# Design review: a nanobody against EROP_13370

The target was the UPF0473 protein EROP_13370 from Bacillota.

Target sequence: MLDSNSLYVKDENGEEVKMTILFTFDAPEGAQYVVFQKAGSEDGEIYASRYNDEGELIPIGSDEEWDMVEEVINTFIEDEENAED

Starting nanobody, numbered sequentially along the chain: QLQLQESGPGLVKPSETLSLTCTVSGGSINGYVNFWGWIRQPPGKGLEWIGHINYRGSTKYNPSLENRVTISVDTSKNQFSLKLSSVTAADTAVYYCARARGSYLLSDEYLFYYRGQGTLVTVSS

Here is the predicted structure of the unmutated complex.
């Protein structure tokens, strides 16, 4: 389930992990993506997933899909860095 | 197309340091959702995750190996490397370098997404 700033995912042990949403975006064909990291984490690890209209996360399923998502993430982060004066 | 190629000595003496390099071609090592890792498979056993590093140098290691492992990245050469110190015969294995992509799974097992062909390292006196 997504809300404006955070989401929760269950790990393989069934424990909920709080995530901070960095941004979301839509692909031209309508697929929706969320980019996030662990709340409070300093390790720099960034995650991404598709989501549906119900807010459920759907795994990204191919290298081509990942390549597109990675490019969007790289662009977003570079724009954030360049926009800071 | 992305390719990963392991290189390094195939024979290492006990108590010495195993040192391997992975050369990445057909793609950049500089990516925020990519994790560059090492896994190994001892003869007759399953795959064992060793550790990974992101482009900024942040590392995570298998707790059973962490006092002997160093993983590093050289972005100018598009390479990352493994050093495993104080090796014994138990460290004989096929070593693979690998790329993992950042899904929502928080398990170390996400390192299975893409890997090189592997290189056998034998520890022998």
């Amino acid at each position: 389930m997504l809300d404006s700033n955070s989401l929760y995912v269950k790990d393989e042990n069934g424990e909920e992990v709080k995530m901070t949403i960095l941004f979301t975006f839509d692909a031209p064909e309508g697929a929706q993506y969320v980019v996030f990291q662990k709340a409070g984490s300093e390790d720099g690890e960034i995650y991404a997933s598709r989501y549906n209209d119900e807010g459920e996360l759907i795994p990204i399923g191919s290298d081509e899909e990942w390549d597109m998502v990675e490019e969007v993430i790289n662009t977003f982060i570079e724009d954030e860095e360049n926009a800071e004066d | 197309q992305l390719q990963l190629q392991e290189s390094g000595p195939g024979l290492v003496k006990p108590s010495e340091t195993l040192s391997l390099t992975c050369t990445v071609s057909g793609g950049s090592i500089n990516g925020y959702v990519n994790f560059w890792g090492w896994i190994r498979q001892p003869p007759g056993k399953g795959l064992e995750w060793i550790g990974h590093i992101n482009y900024r140098g942040s590392t995570k290691y298998n707790p059973s190996l962490e006092n002997r492992v160093t993983i590093s990245v050289d972005t100018s050469k598009n390479q990352f490397s493994l050093k495993l110190s104080s090796v014994t015969a138990a460290d004989t294995a096929v070593y693979y370098c690998a790329r993992a992509r950042g899904s929502y799974l928080l398990s170390d097992e996400y390192l299975f997404y893409y890997r090189g062909q592997g290189t056998l390292v034998t520890v022998s006196s």

Binding was never measured; all structures and outcomes here are computed predictions.

## CDR1, CDR3 and the target helix

After V33I and E109I, predicted affinity was about the same. In CDR1, V33 lay against target I46, W66 and E70, and the larger isoleucine also reached target Y47 and I73. CDR3 position 109 stayed clear of the target with either residue. The starting design was retained.

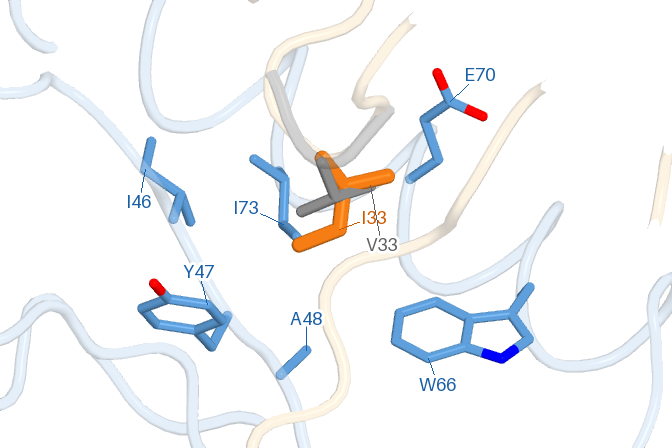
V33I, with the old side chain gray, the new one orange, and target I46, Y47, A48, W66, E70 and I73 blue. In every panel, a dashed line is a polar contact in that particular model; the description keeps to bonds found in a majority of the models.

The bottom line on Y32Q, V33K and G102Y was poorer predicted binding, and the edits were dropped. Binder Y32 had covered I73, N74 and I77 on the target helix, and G102 had hydrogen-bonded to target A48, backbone to backbone. The new complex could not be placed reliably. Polar replacements over a largely hydrophobic surface, or crowding at position 102, might have been responsible.

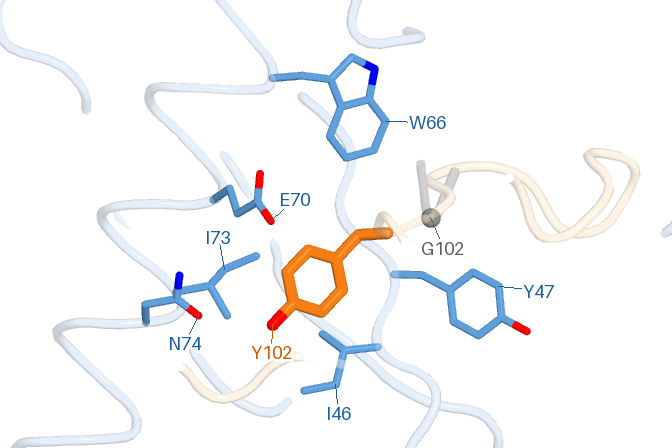
G102Y with target I46, Y47, W66, E70, I73 and N74.

The F35Y, Y104D and E109R design was predicted to associate about as readily as the start, which was kept. Binder Y35 stayed against target E45 and added a hydrogen bond to the target I46 backbone. D104 gave up the tyrosine's contacts with target V9 and F36, binder G102 lost its backbone bond, and R109 found no partner. Gains and losses may have cancelled.

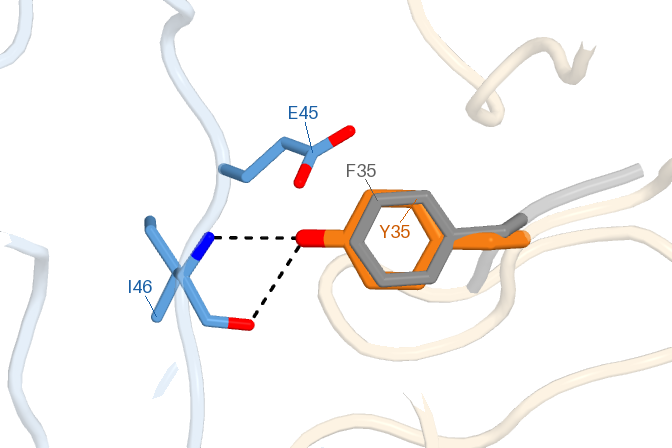
F35Y with target E45 and I46.

For V33T, N34P and K60N, the predicted binding outlook was neutral, and none was carried forward. Binder T33 left target I46 but hydrogen-bonded to target E70, while proline removed N34's bond to that glutamate. N60 lost the lysine's salt bridges to target D43 and E45, although new contacts there from binder S58 and N54 may have compensated.

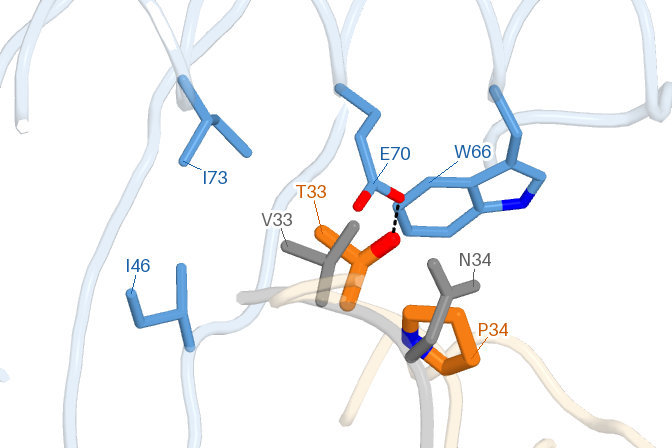
V33T and N34P with target I46, W66, E70 and I73.

## The target's acidic loop and neighboring strands

After N54Y, G102A and Y104S, predicted affinity was higher, making this the best design so far. In CDR2, Y54 replaced a hydrogen bond to the target D43 backbone with packing against target G44 and E45. In CDR3, A102 exchanged the bond to target A48 for contact with target Y47, which S104 only grazed after leaving target V9 and F36.

The nanobody also shifted. Its S58 hydrogen-bonded to target E45, S103 took up the target A48 backbone, and K60 switched from target D43 and E45 to E12. No single edit could be credited.

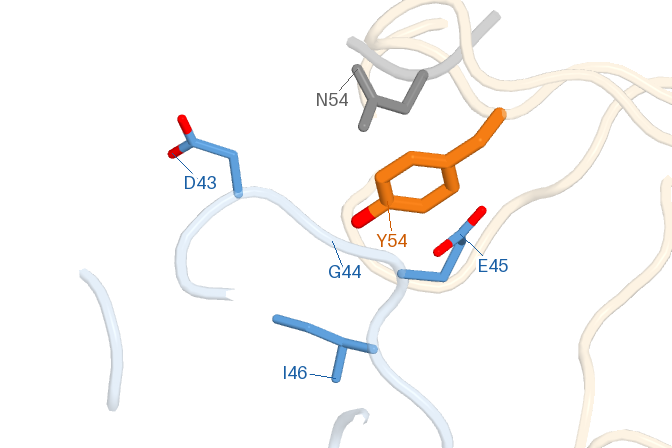
N54Y with target D43, G44, E45 and I46.

V33T with L106I came down to poorer predicted binding, and the pair was discarded. Binder V33 had rested on target W66 and E70, and L106 on target D11. The new placement was too uncertain to show why these modest edits hurt.

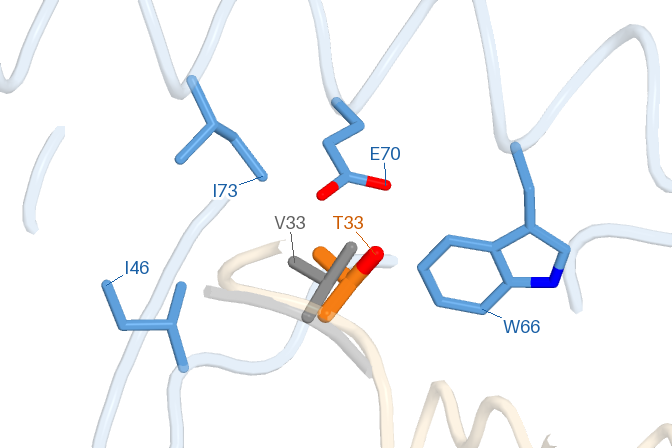
V33T with target I46, W66, E70 and I73.

The Y54W design was expected to associate less readily than the best design so far, so tyrosine stayed. Tryptophan still covered target G44 and E45, but binder S103 lost its bond to target A48 and its contacts with target S49 and P59. The larger ring may have disturbed how CDR3 was seated.

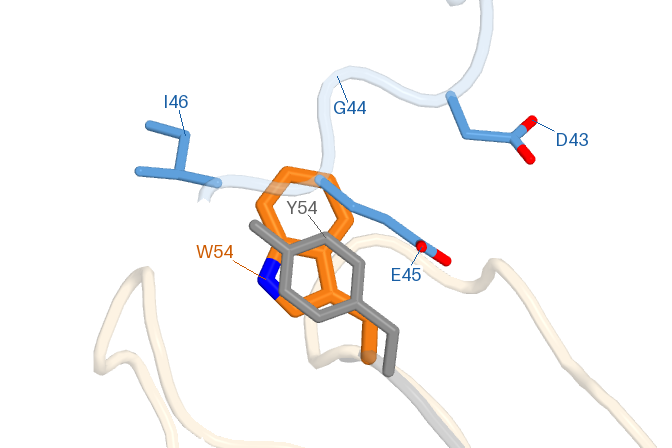
Y54W with target D43, G44, E45 and I46.

For S104Y and D108E, the predicted binding outlook was positive, and both were carried forward. The restored tyrosine again lay on target V9 and F36, hydrophobic strand residues well suited to a ring. Binder Y54 gained a hydrogen bond to the target I46 backbone, and the Y32 backbone gained one to target E70. Binder S103 moved from target A48 and S49 to W66, and K60 released target E12. Position 108 had no lasting contact either way, which points to Y104 without isolating it.

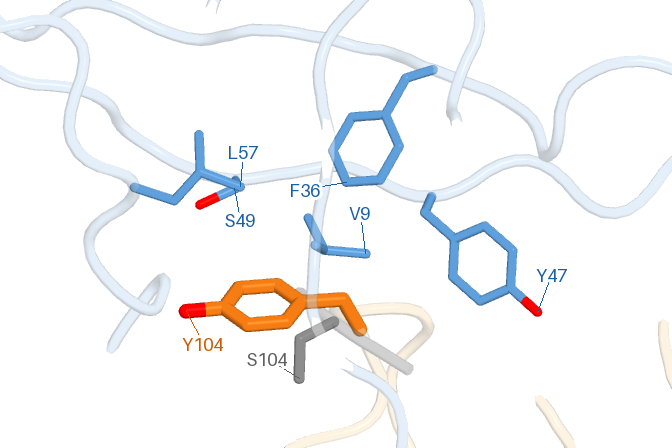
S104Y with target V9, F36, Y47, S49 and L57.

## Charged and aromatic contacts across the CDRs

After S58G, R99K and S107K, predicted affinity was far lower, with no dependable bound arrangement, and the edits were rejected. Glycine removed the side chain that had touched target D43 and hydrogen-bonded to target E45. Lysine may also have failed to reproduce R99's salt bridge to target D63. Binder S107 had lacked a regular partner, and the three effects could not be separated.

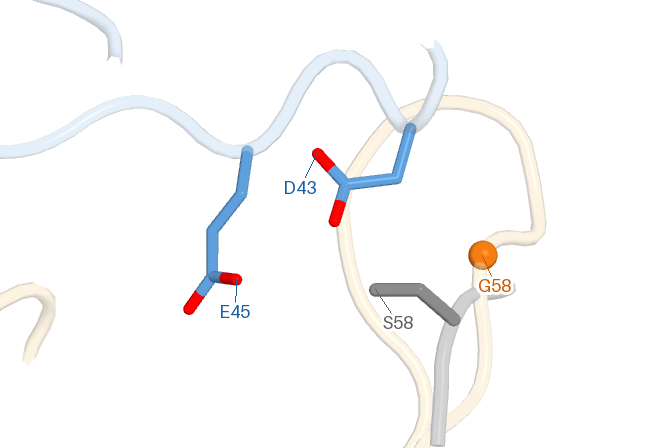
S58G with target D43 and E45.

The verdict on R101Y was much poorer predicted binding, so arginine stayed. This CDR3 residue had formed salt bridges with D63 and D67 on the target helix while lying against target W66. Tyrosine kept that packing and hydrogen-bonded to target D63, but its lack of charge was the likely cost. A new bridge from binder R99 to target D67 did not make up for it.

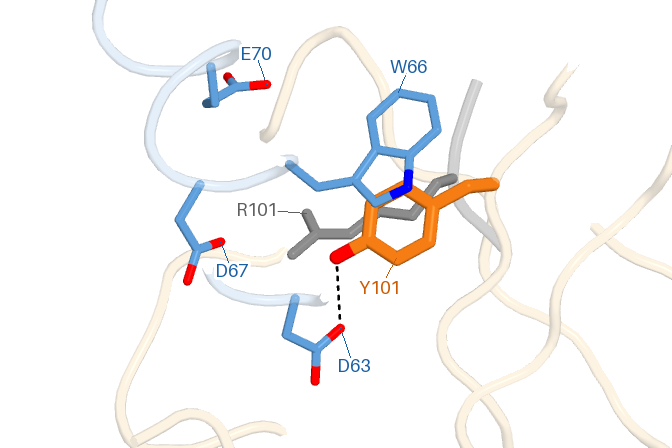
R101Y with target D63, W66, D67 and E70.

The F35S design was modelled as associating less readily and was set aside. The CDR1 phenylalanine had leaned on target E45 and Y47, whereas serine engaged neither. Binder Y32 lost target I46, and Y54 lost target G44 and its bond to I46, although binder R56 reached target D43. The ring probably supported its neighbors as well as making its own contacts.

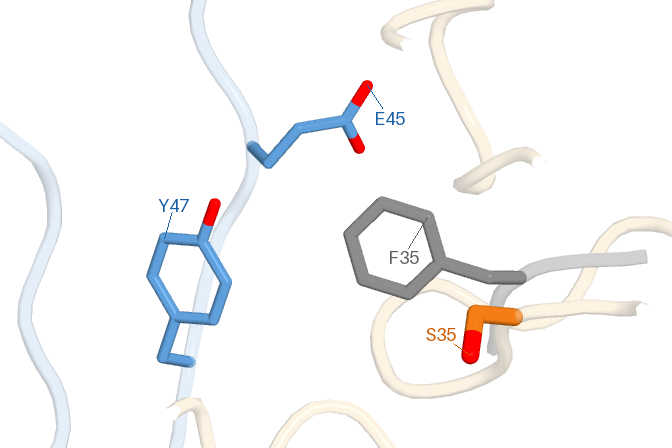
F35S with target E45 and Y47.

For F35Q, K60R and Y104M, the predicted binding outlook was strongly negative, and none was kept. Binder K60 had been disengaged, but the other edits removed the rings facing target E45 and Y47 and target V9 and F36. That double loss was a plausible cause, though no trustworthy complex emerged to confirm it.

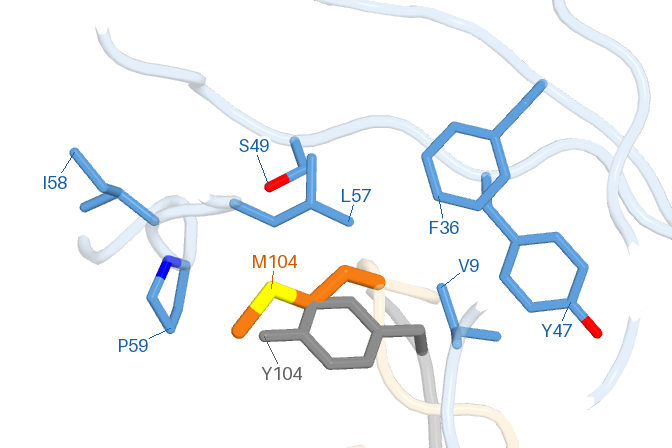
Y104M with target V9, F36, Y47, S49, L57, I58 and P59.

After Y32E, N34R and Y104A, predicted affinity fell sharply, the docking was uncertain, and the design was dropped. Binder Y32 had spanned target I46, I73, N74 and I77, a mostly nonpolar patch unlikely to welcome glutamate. N34 had only brushed target E70, while alanine at 104 removed the ring over target V9 and F36. Any of the three could have contributed.

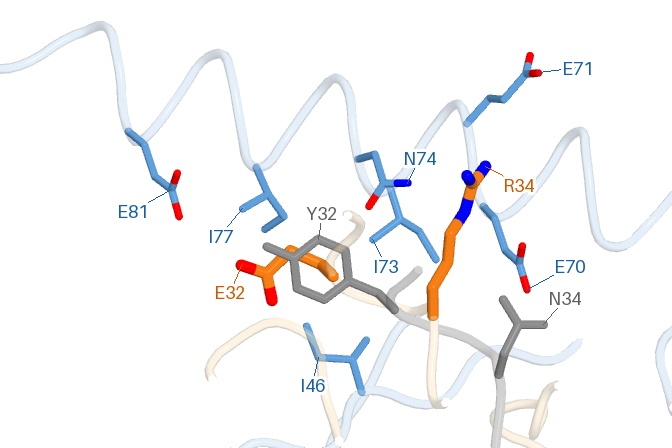
Y32E and N34R with target I46, E70, E71, I73, N74, I77 and E81.

The bottom line on R101K was poorer predicted binding, and arginine was again retained. Lysine still lay against target W66 but bridged to neither target D63 nor D67. Together with R101Y, this suggested that the site needs the reach and broad hydrogen-bonding head of arginine as well as its charge.

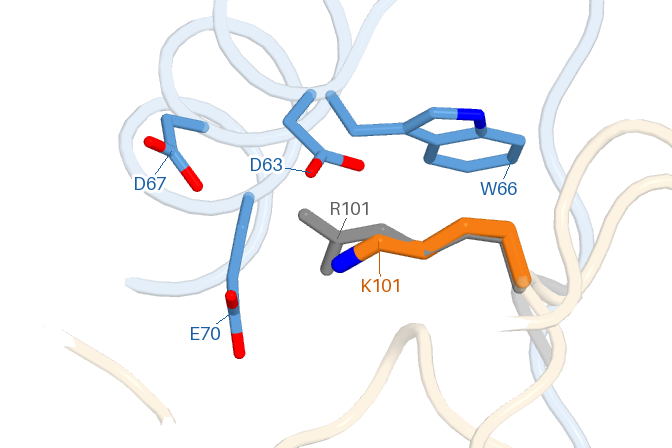
R101K with target D63, W66, D67 and E70.

## The helix face and the edges of the site

The design with V33T alone was predicted to associate more readily and became the best design so far. Threonine preserved valine's packing on target W66 and E70 while hydrogen-bonding to that glutamate through both side chain and backbone. A similar shape with an added hydroxyl apparently suited this partly polar spot. Its earlier appearances involved other edits and other backgrounds, either of which may have hidden the benefit.

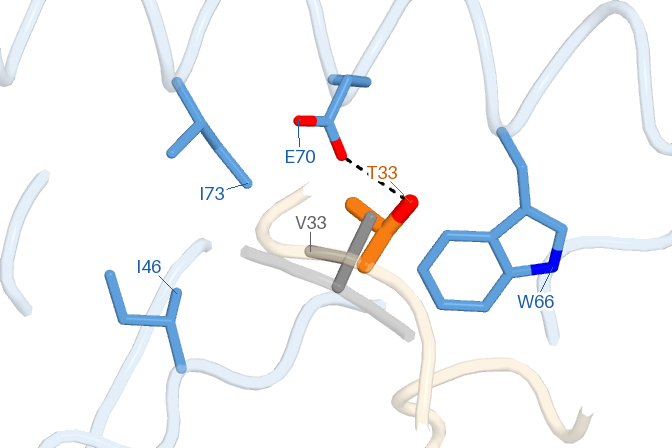
V33T with target I46, W66, E70 and I73.

For S107K, the predicted binding outlook was negative, so serine stayed. Lysine settled against target E12, which serine had only skimmed, but formed no salt bridge. Binder Y32 gained target N74, yet L105 came off target L57 and P59, and T33 lost its backbone bond to target E70. Those losses probably outweighed the new contacts.

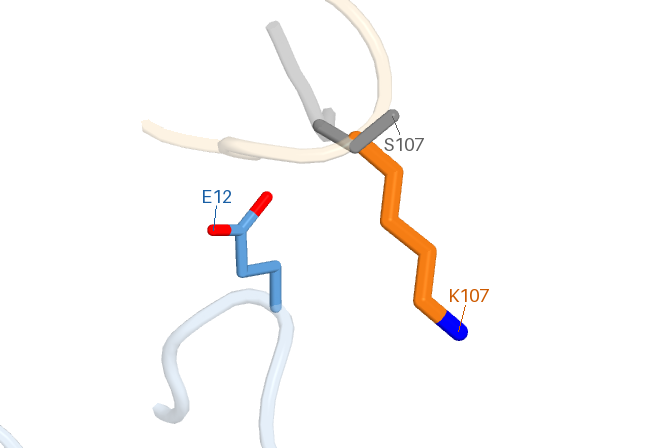
S107K with target E12.

After Y104W, predicted affinity was essentially unchanged, and tyrosine was retained. Both rings covered target V9 and F36, but tryptophan traded target M19, K38 and Y47 for S49, L57, I58 and P59. Binder L105 lost target L57 and P59, so the larger ring seemed partly to take over surface its neighbor already covered.

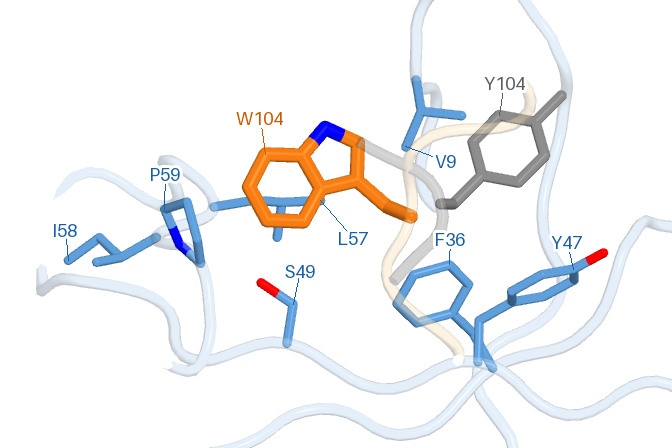
Y104W with target V9, F36, Y47, S49, L57, I58 and P59.

The verdict on Y55F was improved predicted binding, and the edit was kept. Neither ring at this CDR2 position made a persistent target contact. Binder R56 gained contact with target G44 and L105 lost target P59, but these changes did not clearly explain the result.

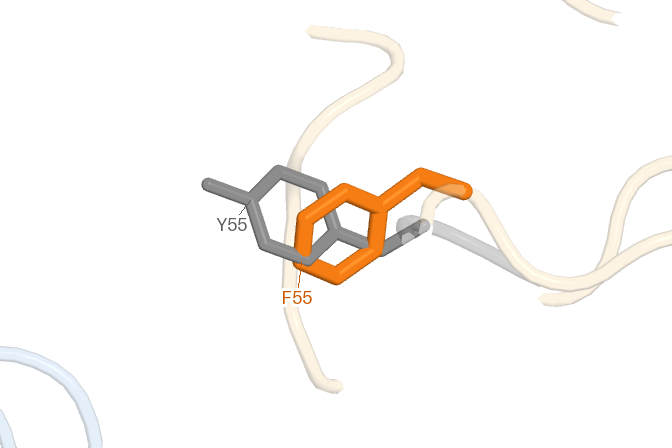
Y55F, with no target residue near enough to draw.

## The whole interface

The best design overall carried V33T, N54Y, Y55F, G102A and D108E. It was predicted to bind far better than the start, with a confidently modelled interface.

Final sequence: QLQLQESGPGLVKPSETLSLTCTVSGGSINGYTNFWGWIRQPPGKGLEWIGHIYFRGSTKYNPSLENRVTISVDTSKNQFSLKLSSVTAADTAVYYCARARASYLLSEEYLFYYRGQGTLVTVSS

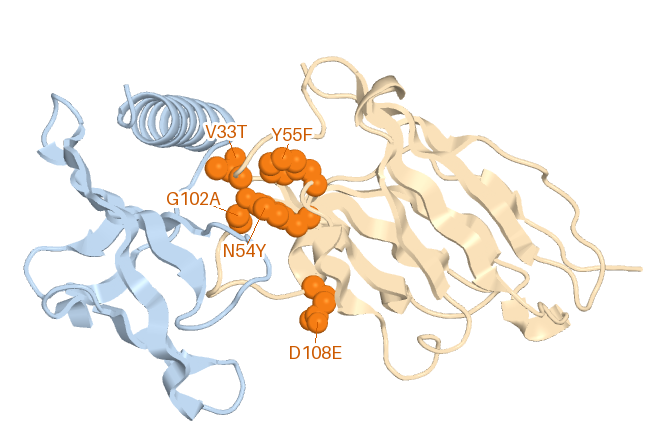
The final complex, with the target pale blue, the binder pale orange and side chains that differ from the start as orange spheres.

Along the target helix, the predictions favor arginine at binder position 101, bridging target D63 and D67, with binder R99 alongside. They favor threonine at 33 for target W66 and E70, and retaining Y32 over target I46, I73 and I77, although Y32 was never edited alone.

At the target's acidic loop and adjoining strand, they favor phenylalanine at binder position 35 and tyrosine over tryptophan at 54, with the S58 hydroxyl reaching target E45. The small binder A102 fits against target Y47 while pairing with the target A48 backbone. Tyrosine or tryptophan at 104 suits target V9 and F36, though some combinations tolerated losing that ring. Phenylalanine is favored at 55 for unclear reasons, while E108 has no demonstrated benefit and sits near the like-charged target E12.

The predictions argue against replacing binder R101, even with lysine, shrinking F35 to serine, enlarging Y54, placing lysine at 107, or removing several interface rings at once. Although the target is acidic, they give no support to simply adding positive charge.